A protein surface that mixes hydrocarbon with charge sets a binder two tasks: to cover the nonpolar side chains closely, and to do so without stranding polar groups away from water. The site studied here, on an N-carbamoyl-L-amino acid hydrolase from Gammaproteobacteria, was such a surface, built from helix, strand and loop. All structures and outcomes below were predicted by computation, and none was tested experimentally.

The target sequence, possibly a single domain of the enzyme, was: MVEAINGARRLNCRFTGEAGHAGTVPMLHRKDALAAAAEWMVQVENLTRQRGGNLVATVGTLRCAPGAVNVIPGEVQLTLDIRARRMRR

The starting antibody Fv was: VH: EVQLVESGGNLVQPGGSLRLSCEVSGFSLSNLPLSWVRQAPGQGLEWLSIINPSGATVYAESVKDRFTISRPDSKNTLYLQMNSLRAEDTGTYFCARPRSFLLLSFDVWGQGTTVTVSS VL: DIQMTQSPSSLSASVGDRVTITCQASQDVFFGVNWYQQKPGKAPKLLIYGTSNLHTGVSSKFSGSGSGTHFTLTISSLQPEDIATYYCQQSLLPYTSFGGGTKVEIK

Folding the sequences together gives this model.
């Protein structure tokens, strides 16, 4: 059996925020790039499941800058792969 | 009633800078994303940038190094700072509200403000 | 980026005619296409979102359909108030893009 690759679409998305100290920046003043990316990814998951059928969507990579435990992320880069799967025989 | 009103369009020279404003009424900026879309004279629409409630931004590749979208915490105003302006930046600039941060279905628009870049 | 190609670029039709506008995407559009109406000197107005969903307050004479790379907007009975330019849009962030527009006139 041969698995065919159909119209895959791959996206690169860059979310820009403002890095800051996690313990001192009030929530109302934050520009959190990772929080925004998370909202976006949840919406992708939900919309893909709602469409159903053979549609699949995957965020396969995500990089968070600066990537420190005590720093609000100032930038997130991620990839999205969207495709319609073909059934195997 | 939800309204978006743009201002700040002007005549500028190539290489110059301009800041556009969008006044928001009828809803809070803290709850909704907002976007800039432009239209060159006699031509179609081009999406430029979006800012979501968390303050994070996304830009079209054509403007990412020259334009900055911002939303000061204390105002119901969205800004677009445009630097290194070129003749092809000439057009009408609209502030628009998308229905979501994922799918940009713009259900509220301002009337637009006109930017002309020429010597 | 996905290129959205509309056809025709302009058309002229009689009052009461059924009008169909098409939009072709350069790649598959998995989450649908939006349609906007723009009258001269005015901002665009959302008509259809997600390919076939009528936006609140929009007349049911407008309908949308399509899948994959081919999408259509239909005006069931053209009236003078429908003179405008119509735009399709692929709406997925970050690669949202609009078609070049279709100008609709009455002969």
């Amino acid at each position: 059996m041969v698995e065919a690759i159909n119209g895959a679409r791959r996206l690169n998305c860059r979310f820009t925020g403002e890095a800051g100290h996690a313990g001192t920046v009030p929530m109302l003043h934050r520009k959190d790039a990772l929080a925004a990316a998370a909202e976006w990814m949840v919406q992708v998951e939900n919309l893909t499941r709602q469409r159903g059928g053979n549609l699949v969507a995957t965020v396969g990579t995500l990089r968070c800058a600066p990537g420190a435990v005590n720093v609000i992320p100032g930038e997130v880069q991620l990839t999205l792969d969207i495709r319609a799967r073909r059934m195997r025989r | 009633e939800v309204q978006l009103v743009e201002s700040g369009g002007n005549l500028v020279q190539p290489g110059g800078s301009l800041r556009l404003s969008c006044e928001v009424s009828g809803f809070s900026l803290s709850n909704l994303p907002l976007s800039w879309v432009r239209q060159a004279p006699g031509q179609g629409l081009e999406w430029l940038s979006i800012i979501n409630p968390s303050g994070a931004t996304v830009y079209a590749e054509s403007v990412k190094d020259r334009f900055t979208i911002s939303r000061p915490d204390s105002k119901n105003t969205l800004y677009l700072q445009m630097n290194s302006l070129r003749a092809e930046d000439t057009g009408t600039y609209f502030c628009a509200r998308p229905r979501s941060f994922l799918l940009l279905s713009f259900d509220v628009w301002g009337q637009g403000t006109t930017v002309t870049v020429s010597s | 980026d996905i290129q959205m190609t509309q056809s025709p670029s302009s058309l002229s039709a009689s009052v009461g005619d059924r009008v169909t506008i098409t939009c072709q995407a350069s790649q598959d559009v998995f989450f649908g296409v939006n349609w906007y109406q723009q009258k001269p000197g005015k901002a665009p107005k959302l008509l259809i979102y997600g390919t076939s969903n009528l936006h609140t307050g929009v007349s049911s004479k407008f309908s949308g359909s399509g899948s994959g790379t081919h999408f259509t907007l239909t005006i069931s009975s053209l009236q003078p108030e429908d003179i405008a330019t119509y735009y399709c849009q692929q709406s997925l962030l970050p690669y949202t893009s609009f078609g070049g527009g279709t100008k609709v006139e009455i002969k």

Binder residues carry the prefix H: for the heavy chain or L: for the light chain, and target residues carry none. Numbering is sequential along each chain.

At the start, H:F101, H:L102 and H:L103 of CDR-H3 covered a target helix around W40 and L47. In CDR-H2, H:T57 was hydrogen bonded to the strand residue T16, and H:V58 lay against F15. L:F30 and L:F31 of CDR-L1 met L55 and I82, while CDR-L3 rested on L11, C13 and W40.

The first candidate, P to R at position H:53 in CDR-H2, was predicted to strengthen binding. The proline had made no lasting contact, whereas the arginine formed a salt bridge with E39, and the backbone of L:L93 gained a hydrogen bond to W40. Pairing a long cationic side chain with the helix's carboxylate probably accounted for the gain, and this candidate became the running best.

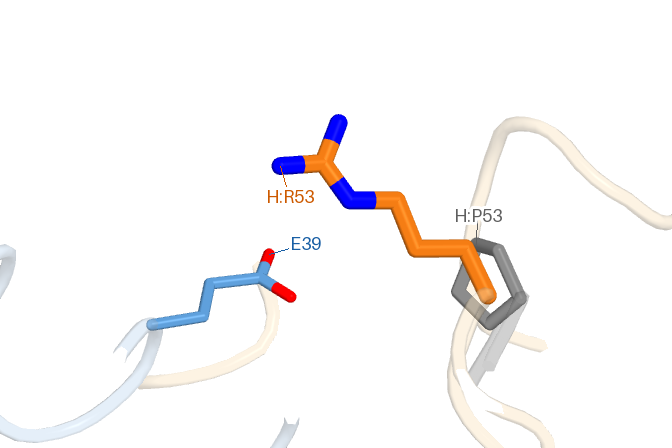
P to R at H:53 is shown beside E39, with the old side chain in gray, the new one in orange and the target in blue. Each close-up shows one of several predicted models, with close polar atoms joined by dashes; the discussion ignores those that don't recur across predictions.

With G to R at position L:32 in CDR-L1, computed binding went down sharply. The glycine had only grazed R51, and with arginine the complex could not be modelled with confidence. A bulky cation may have found no room so near another positive charge, but there were no reliable contacts to confirm this. The glycine was retained.

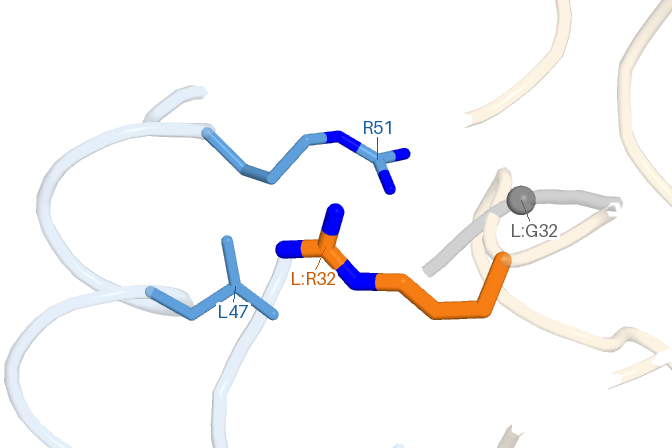
G to R at L:32 is overlaid on the earlier design's pose, with L47 and R51 drawn.

Substituting S to M at position H:54 in CDR-H2 made the modelled interface deteriorate. The serine had shared a backbone hydrogen bond with D32; methionine instead leaned on A35, A36 and E39. Meanwhile H:F101 lost contact with A36 and E39, and the bond from L:L93 to W40 disappeared. The longer side chain apparently won its packing at its neighbours' expense, and it was discarded.

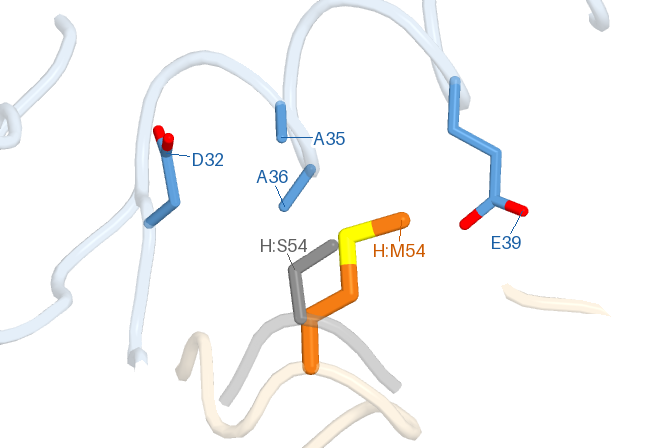
S to M at H:54 is shown with D32, A35, A36 and E39.

A candidate combining S to G at position H:30 with L to F at position H:103 scored below the running best. Neither residue at H:30, in CDR-H1, engaged the target. In CDR-H3, leucine had packed against L47, which phenylalanine scarcely reached, although L:F31 picked up T48. A poorer fit of the flat ring was plausible, but the substitutions were not tested apart, and both were dropped.

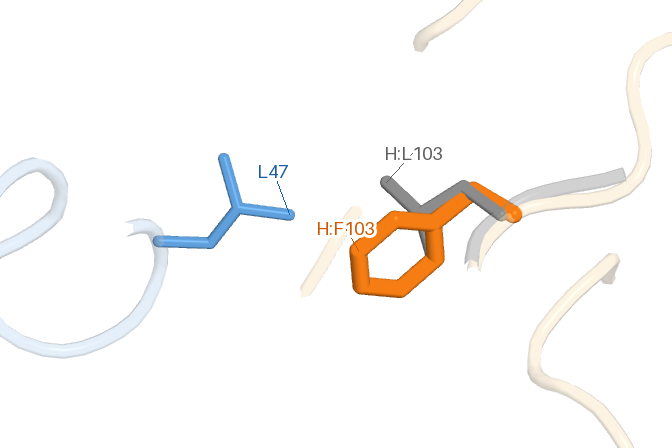
L to F at H:103 is shown with L47.

Y to R at position L:95 in CDR-L3 left computed binding essentially unchanged. Arginine lay against L11 as tyrosine had, presumably because its aliphatic stem could stand in for the ring. The tyrosine stayed.

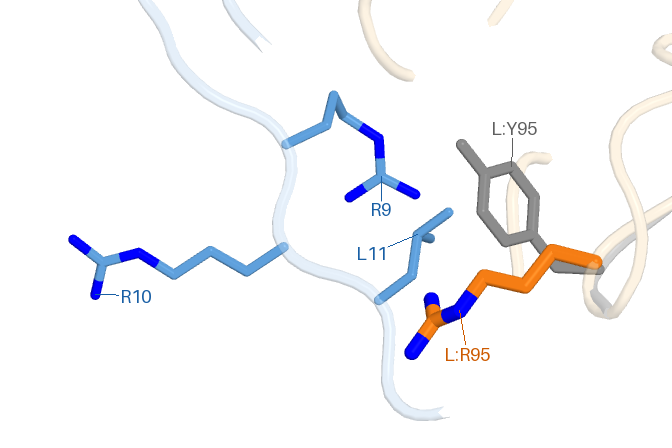
Y to R at L:95 is shown with R9, R10 and L11.

The modelled interface improved with T to S at position H:57 in CDR-H2. Both residues bonded to T16 backbone to backbone, and serine actually gave up a further hydrogen bond that threonine had made to the T16 main chain. The contacts therefore did not explain the gain, though removing the branching methyl group may have let the loop settle more easily against the strand. Serine joined H:R53 in the running best.

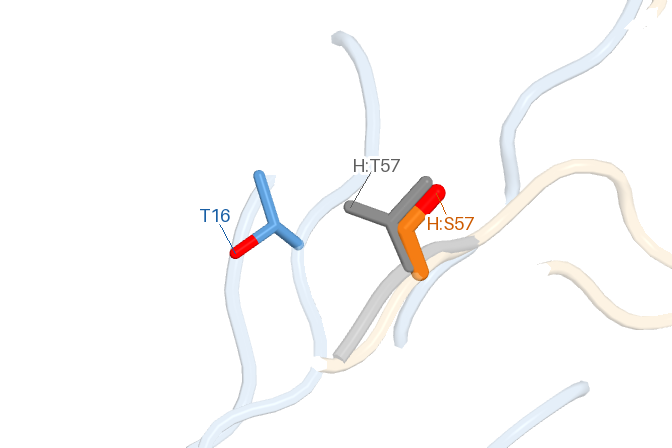
T to S at H:57 is shown with T16.

D to N at position L:28 in CDR-L1 scored level with the running best. Acid and amide alike brushed G7 and R9, suggesting that charge mattered little at this edge of the site. H:S54 gained a hydrogen bond to the D32 backbone, but the substitution was not kept.

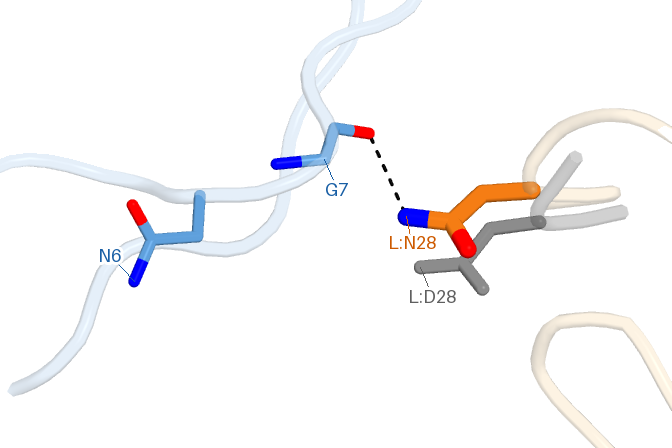
D to N at L:28 is shown with N6 and G7.

S to A at position H:57 was predicted to leave binding about the same. The main-chain bond to T16 survived, and H:Y59 came to rest on that residue. The serine hydroxyl thus seemed dispensable, although serine remained in the running best.

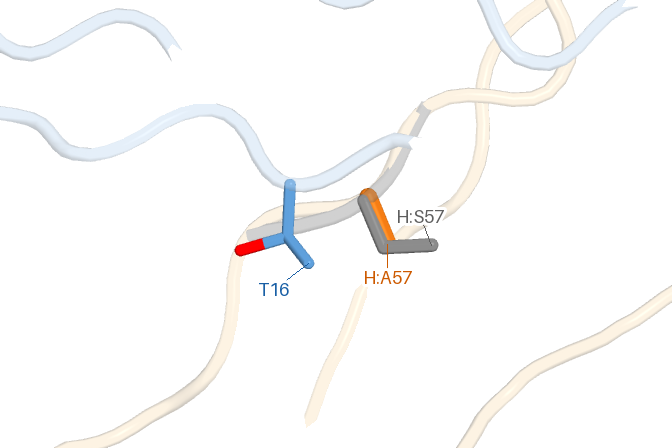
S to A at H:57 is shown with T16.

Computed binding also held steady with S to G at position H:57, and glycine was not adopted. The T16 bond persisted without any side chain, and H:S54 again added a bond to the D32 backbone. Since serine, alanine and glycine performed alike, and threonine less well, the position appeared to contribute through its backbone and to suit a small, unbranched residue.

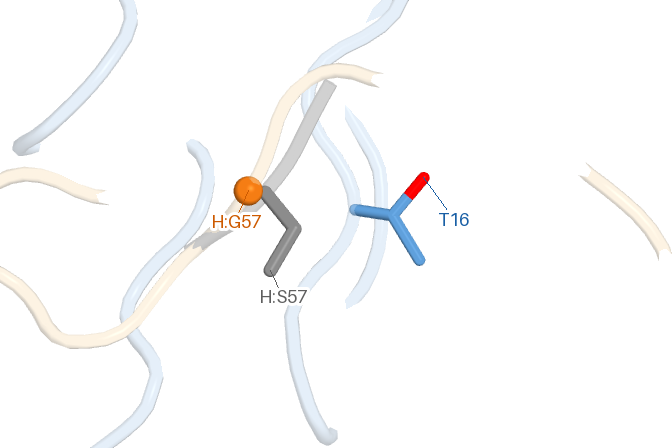
S to G at H:57 is shown with T16.

F to V at position L:31 in CDR-L1 made no appreciable difference to predicted binding. Phenylalanine had touched L47 and L55; valine kept L47, lost L55 and made a backbone hydrogen bond to R51, while L:F30 reached A84. These changes may have offset one another, and the phenylalanine stayed.

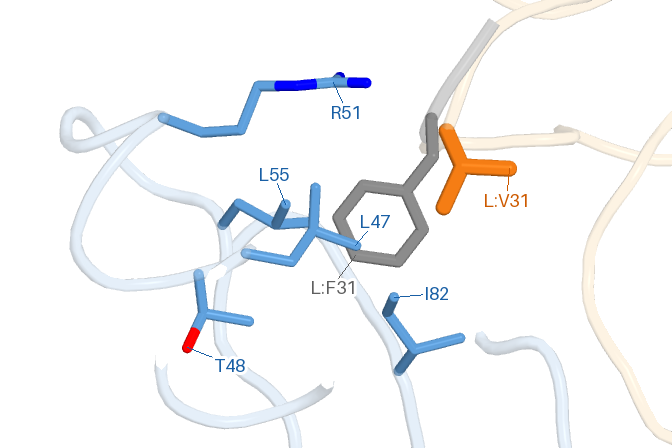
F to V at L:31 is shown with L47, T48, R51, L55 and I82.

Together, Y to M at position H:59 and L to W at position H:103 were predicted to weaken binding. In CDR-H2, methionine lost the tyrosine's faint contact with T16. In CDR-H3, tryptophan left L47 and found no stable partner, and an extra bond from H:S54 to the D32 backbone did not compensate. Both candidates with an aromatic at H:103 had thus loosened the L47 contact and fared worse, though each carried a second substitution. This pair was also rejected.

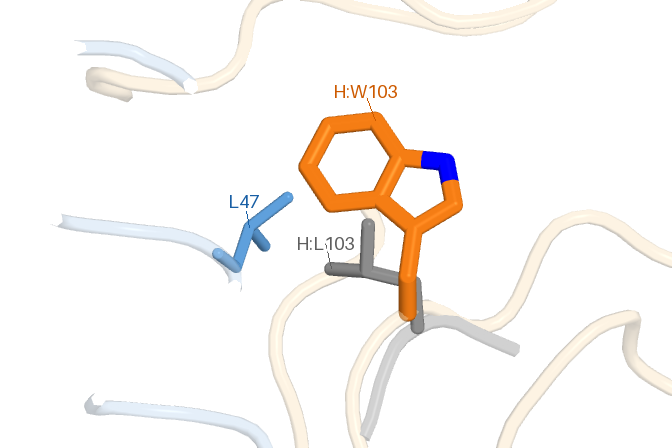
L to W at H:103 is shown with L47.

With F to I at position L:30 in CDR-L1, the modelled interface was about as good as before. Isoleucine preserved the packing on R9, L55 and I82 and the backbone bond to R51, but let go of G7, A8 and R83. Those outer contacts seemed to add little, and an aliphatic group could cover the rest. The running best was unchanged.

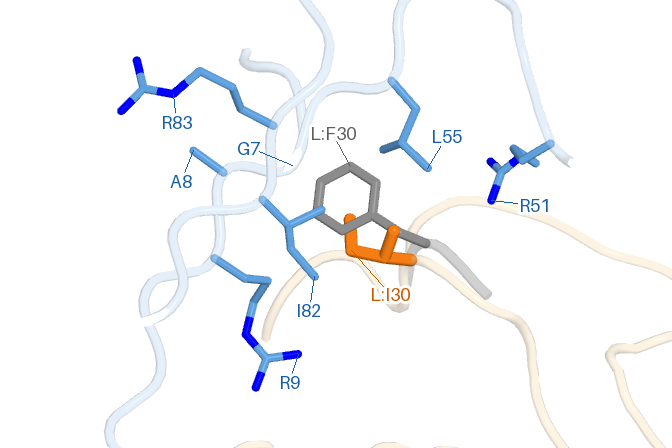
F to I at L:30 is shown with G7, A8, R9, R51, L55, I82 and R83.

F to W at position L:31 scored on a par with the running best and was not carried forward. The indole added T48 and I82 to the existing contacts with L47 and L55, and L:Y95 touched N12. As valine had done equally well, covering L47 with a hydrophobic group seemed more relevant than the size of that group.

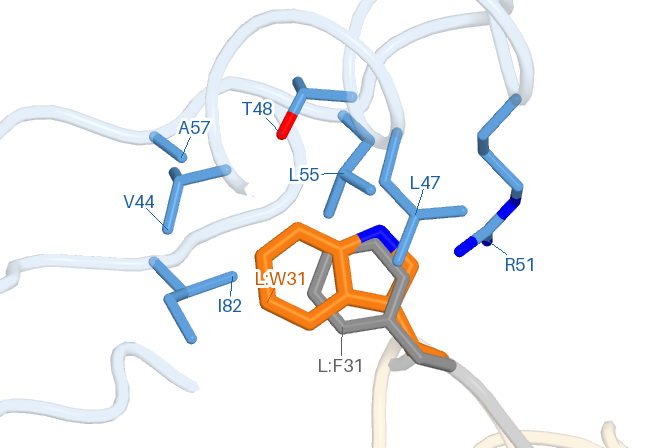
F to W at L:31 is shown with V44, L47, T48, R51, L55, A57 and I82.

Predicted binding was likewise unmoved by Y to W at position H:59. Each ring merely skimmed T16, so the larger one apparently found nothing more to bury, and tyrosine was kept.

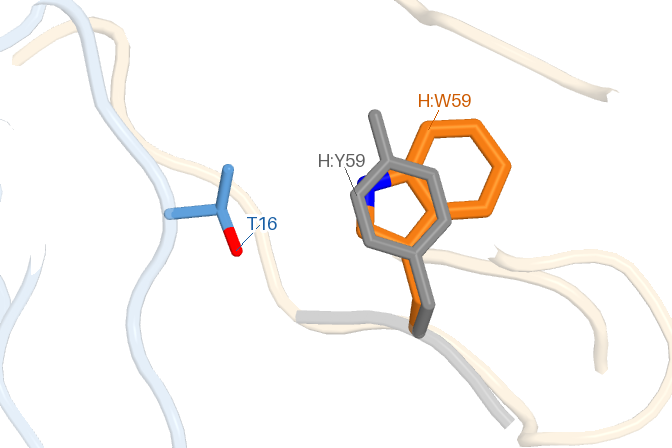
Y to W at H:59 is shown with T16.

Pairing N to S at position H:52 with G to L at position H:55, both in CDR-H2, produced no net change in computed binding. Asparagine had packed on A36 and hydrogen bonded to E39, whereas serine only just reached A36. Leucine settled against K31, where glycine had lightly touched R30 and K31. In addition, H:R53 packed against E39, and H:S54 bonded to the backbones of D32 and A36. Gains and losses may have cancelled, and neither substitution was retained.

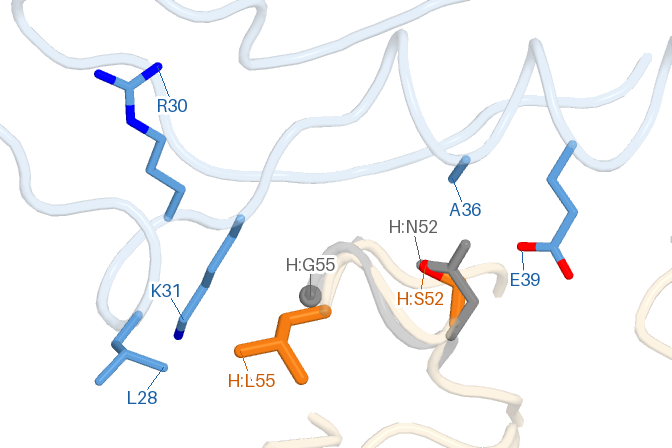
G to L at H:55 and N to S at H:52 are shown with L28, R30, K31, A36 and E39.

Computed binding went up when N to F at position H:52 was combined with S to P at position H:100. Phenylalanine gave up the asparagine's bond to E39 but kept A36 and added F15. In CDR-H3, proline lay against L47, whereas serine had hardly touched Q43. H:F101 moved from F15 and A36 to Q43, and H:S54 engaged D32 more fully. Both substitutions brought hydrocarbon against nonpolar target residues, and proline may also have stiffened its loop, but their contributions could not be separated. The pair entered the running best.

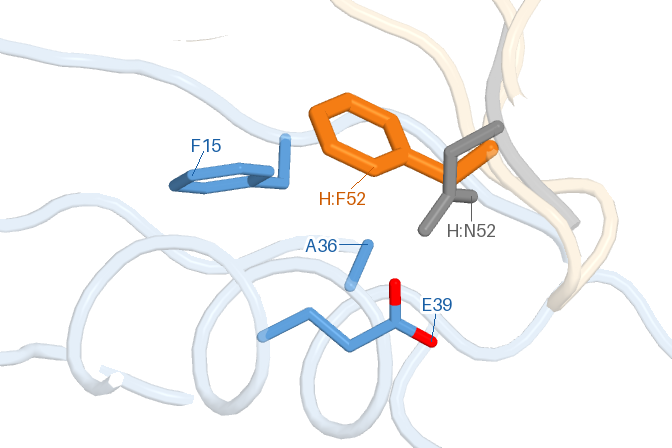
N to F at H:52 is shown with F15, A36 and E39.

A to V at position H:56 in CDR-H2 scored far below the running best. Alanine had sat against A33; valine met K31, D32 and A36 instead, and the whole binder shifted. H:S54 gained packing on A35 and A36, but H:R53 exchanged its salt bridge with E39 for a backbone hydrogen bond, H:S57 lost its bond to T16, and H:V58 left C13. The branched side chain was probably too large for its space and levered the loop out of position, so alanine was retained.

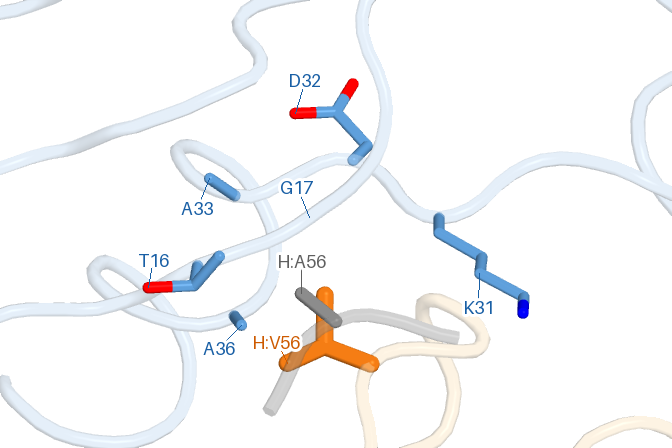
A to V at H:56 is shown with T16, G17, K31, D32, A33 and A36.

The best design overall therefore carried H:F52, H:R53, H:S57 and H:P100, with an unaltered light chain. It scored far above the starting antibody, and its interface was predicted with confidence.

Its sequence was: VH: EVQLVESGGNLVQPGGSLRLSCEVSGFSLSNLPLSWVRQAPGQGLEWLSIIFRSGASVYAESVKDRFTISRPDSKNTLYLQMNSLRAEDTGTYFCARPRPFLLLSFDVWGQGTTVTVSS VL: DIQMTQSPSSLSASVGDRVTITCQASQDVFFGVNWYQQKPGKAPKLLIYGTSNLHTGVSSKFSGSGSGTHFTLTISSLQPEDIATYYCQQSLLPYTSFGGGTKVEIK

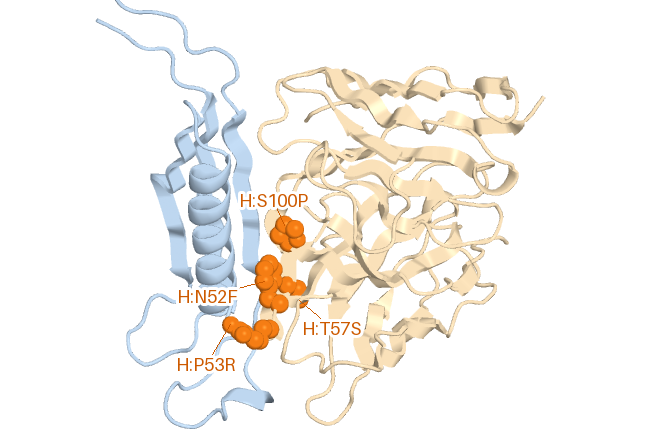
The final complex is shown with the target in pale blue, the binder in pale orange and the side chains that differ from the start as orange spheres.

Taken together, the predictions favored a binder that covered the target's nonpolar surface while pairing with its exposed backbone and with E39. Hydrophobic residues at H:100 to H:103 carried the contact with W40, Q43, V44 and L47, and L:F30, L:F31 and CDR-L3 extended it across L55, I82, L11 and C13. At L:30 and L:31, hydrophobic side chains of different sizes served equally well. In CDR-H2, the favored arrangement was arginine at H:53 opposite E39, phenylalanine at H:52 over F15 and A36 (tested only alongside proline at H:100), and small residues at H:54, H:56 and H:57, where the loop lay close to D32, A33 and T16.

The predictions disfavored added bulk at H:54 and especially H:56, threonine at H:57, arginine in place of glycine at L:32 and, less certainly, an aromatic in place of leucine at H:103. Extra packing offered no advantage when it displaced the salt bridge or the backbone hydrogen bonds that appeared to hold the loops against this target.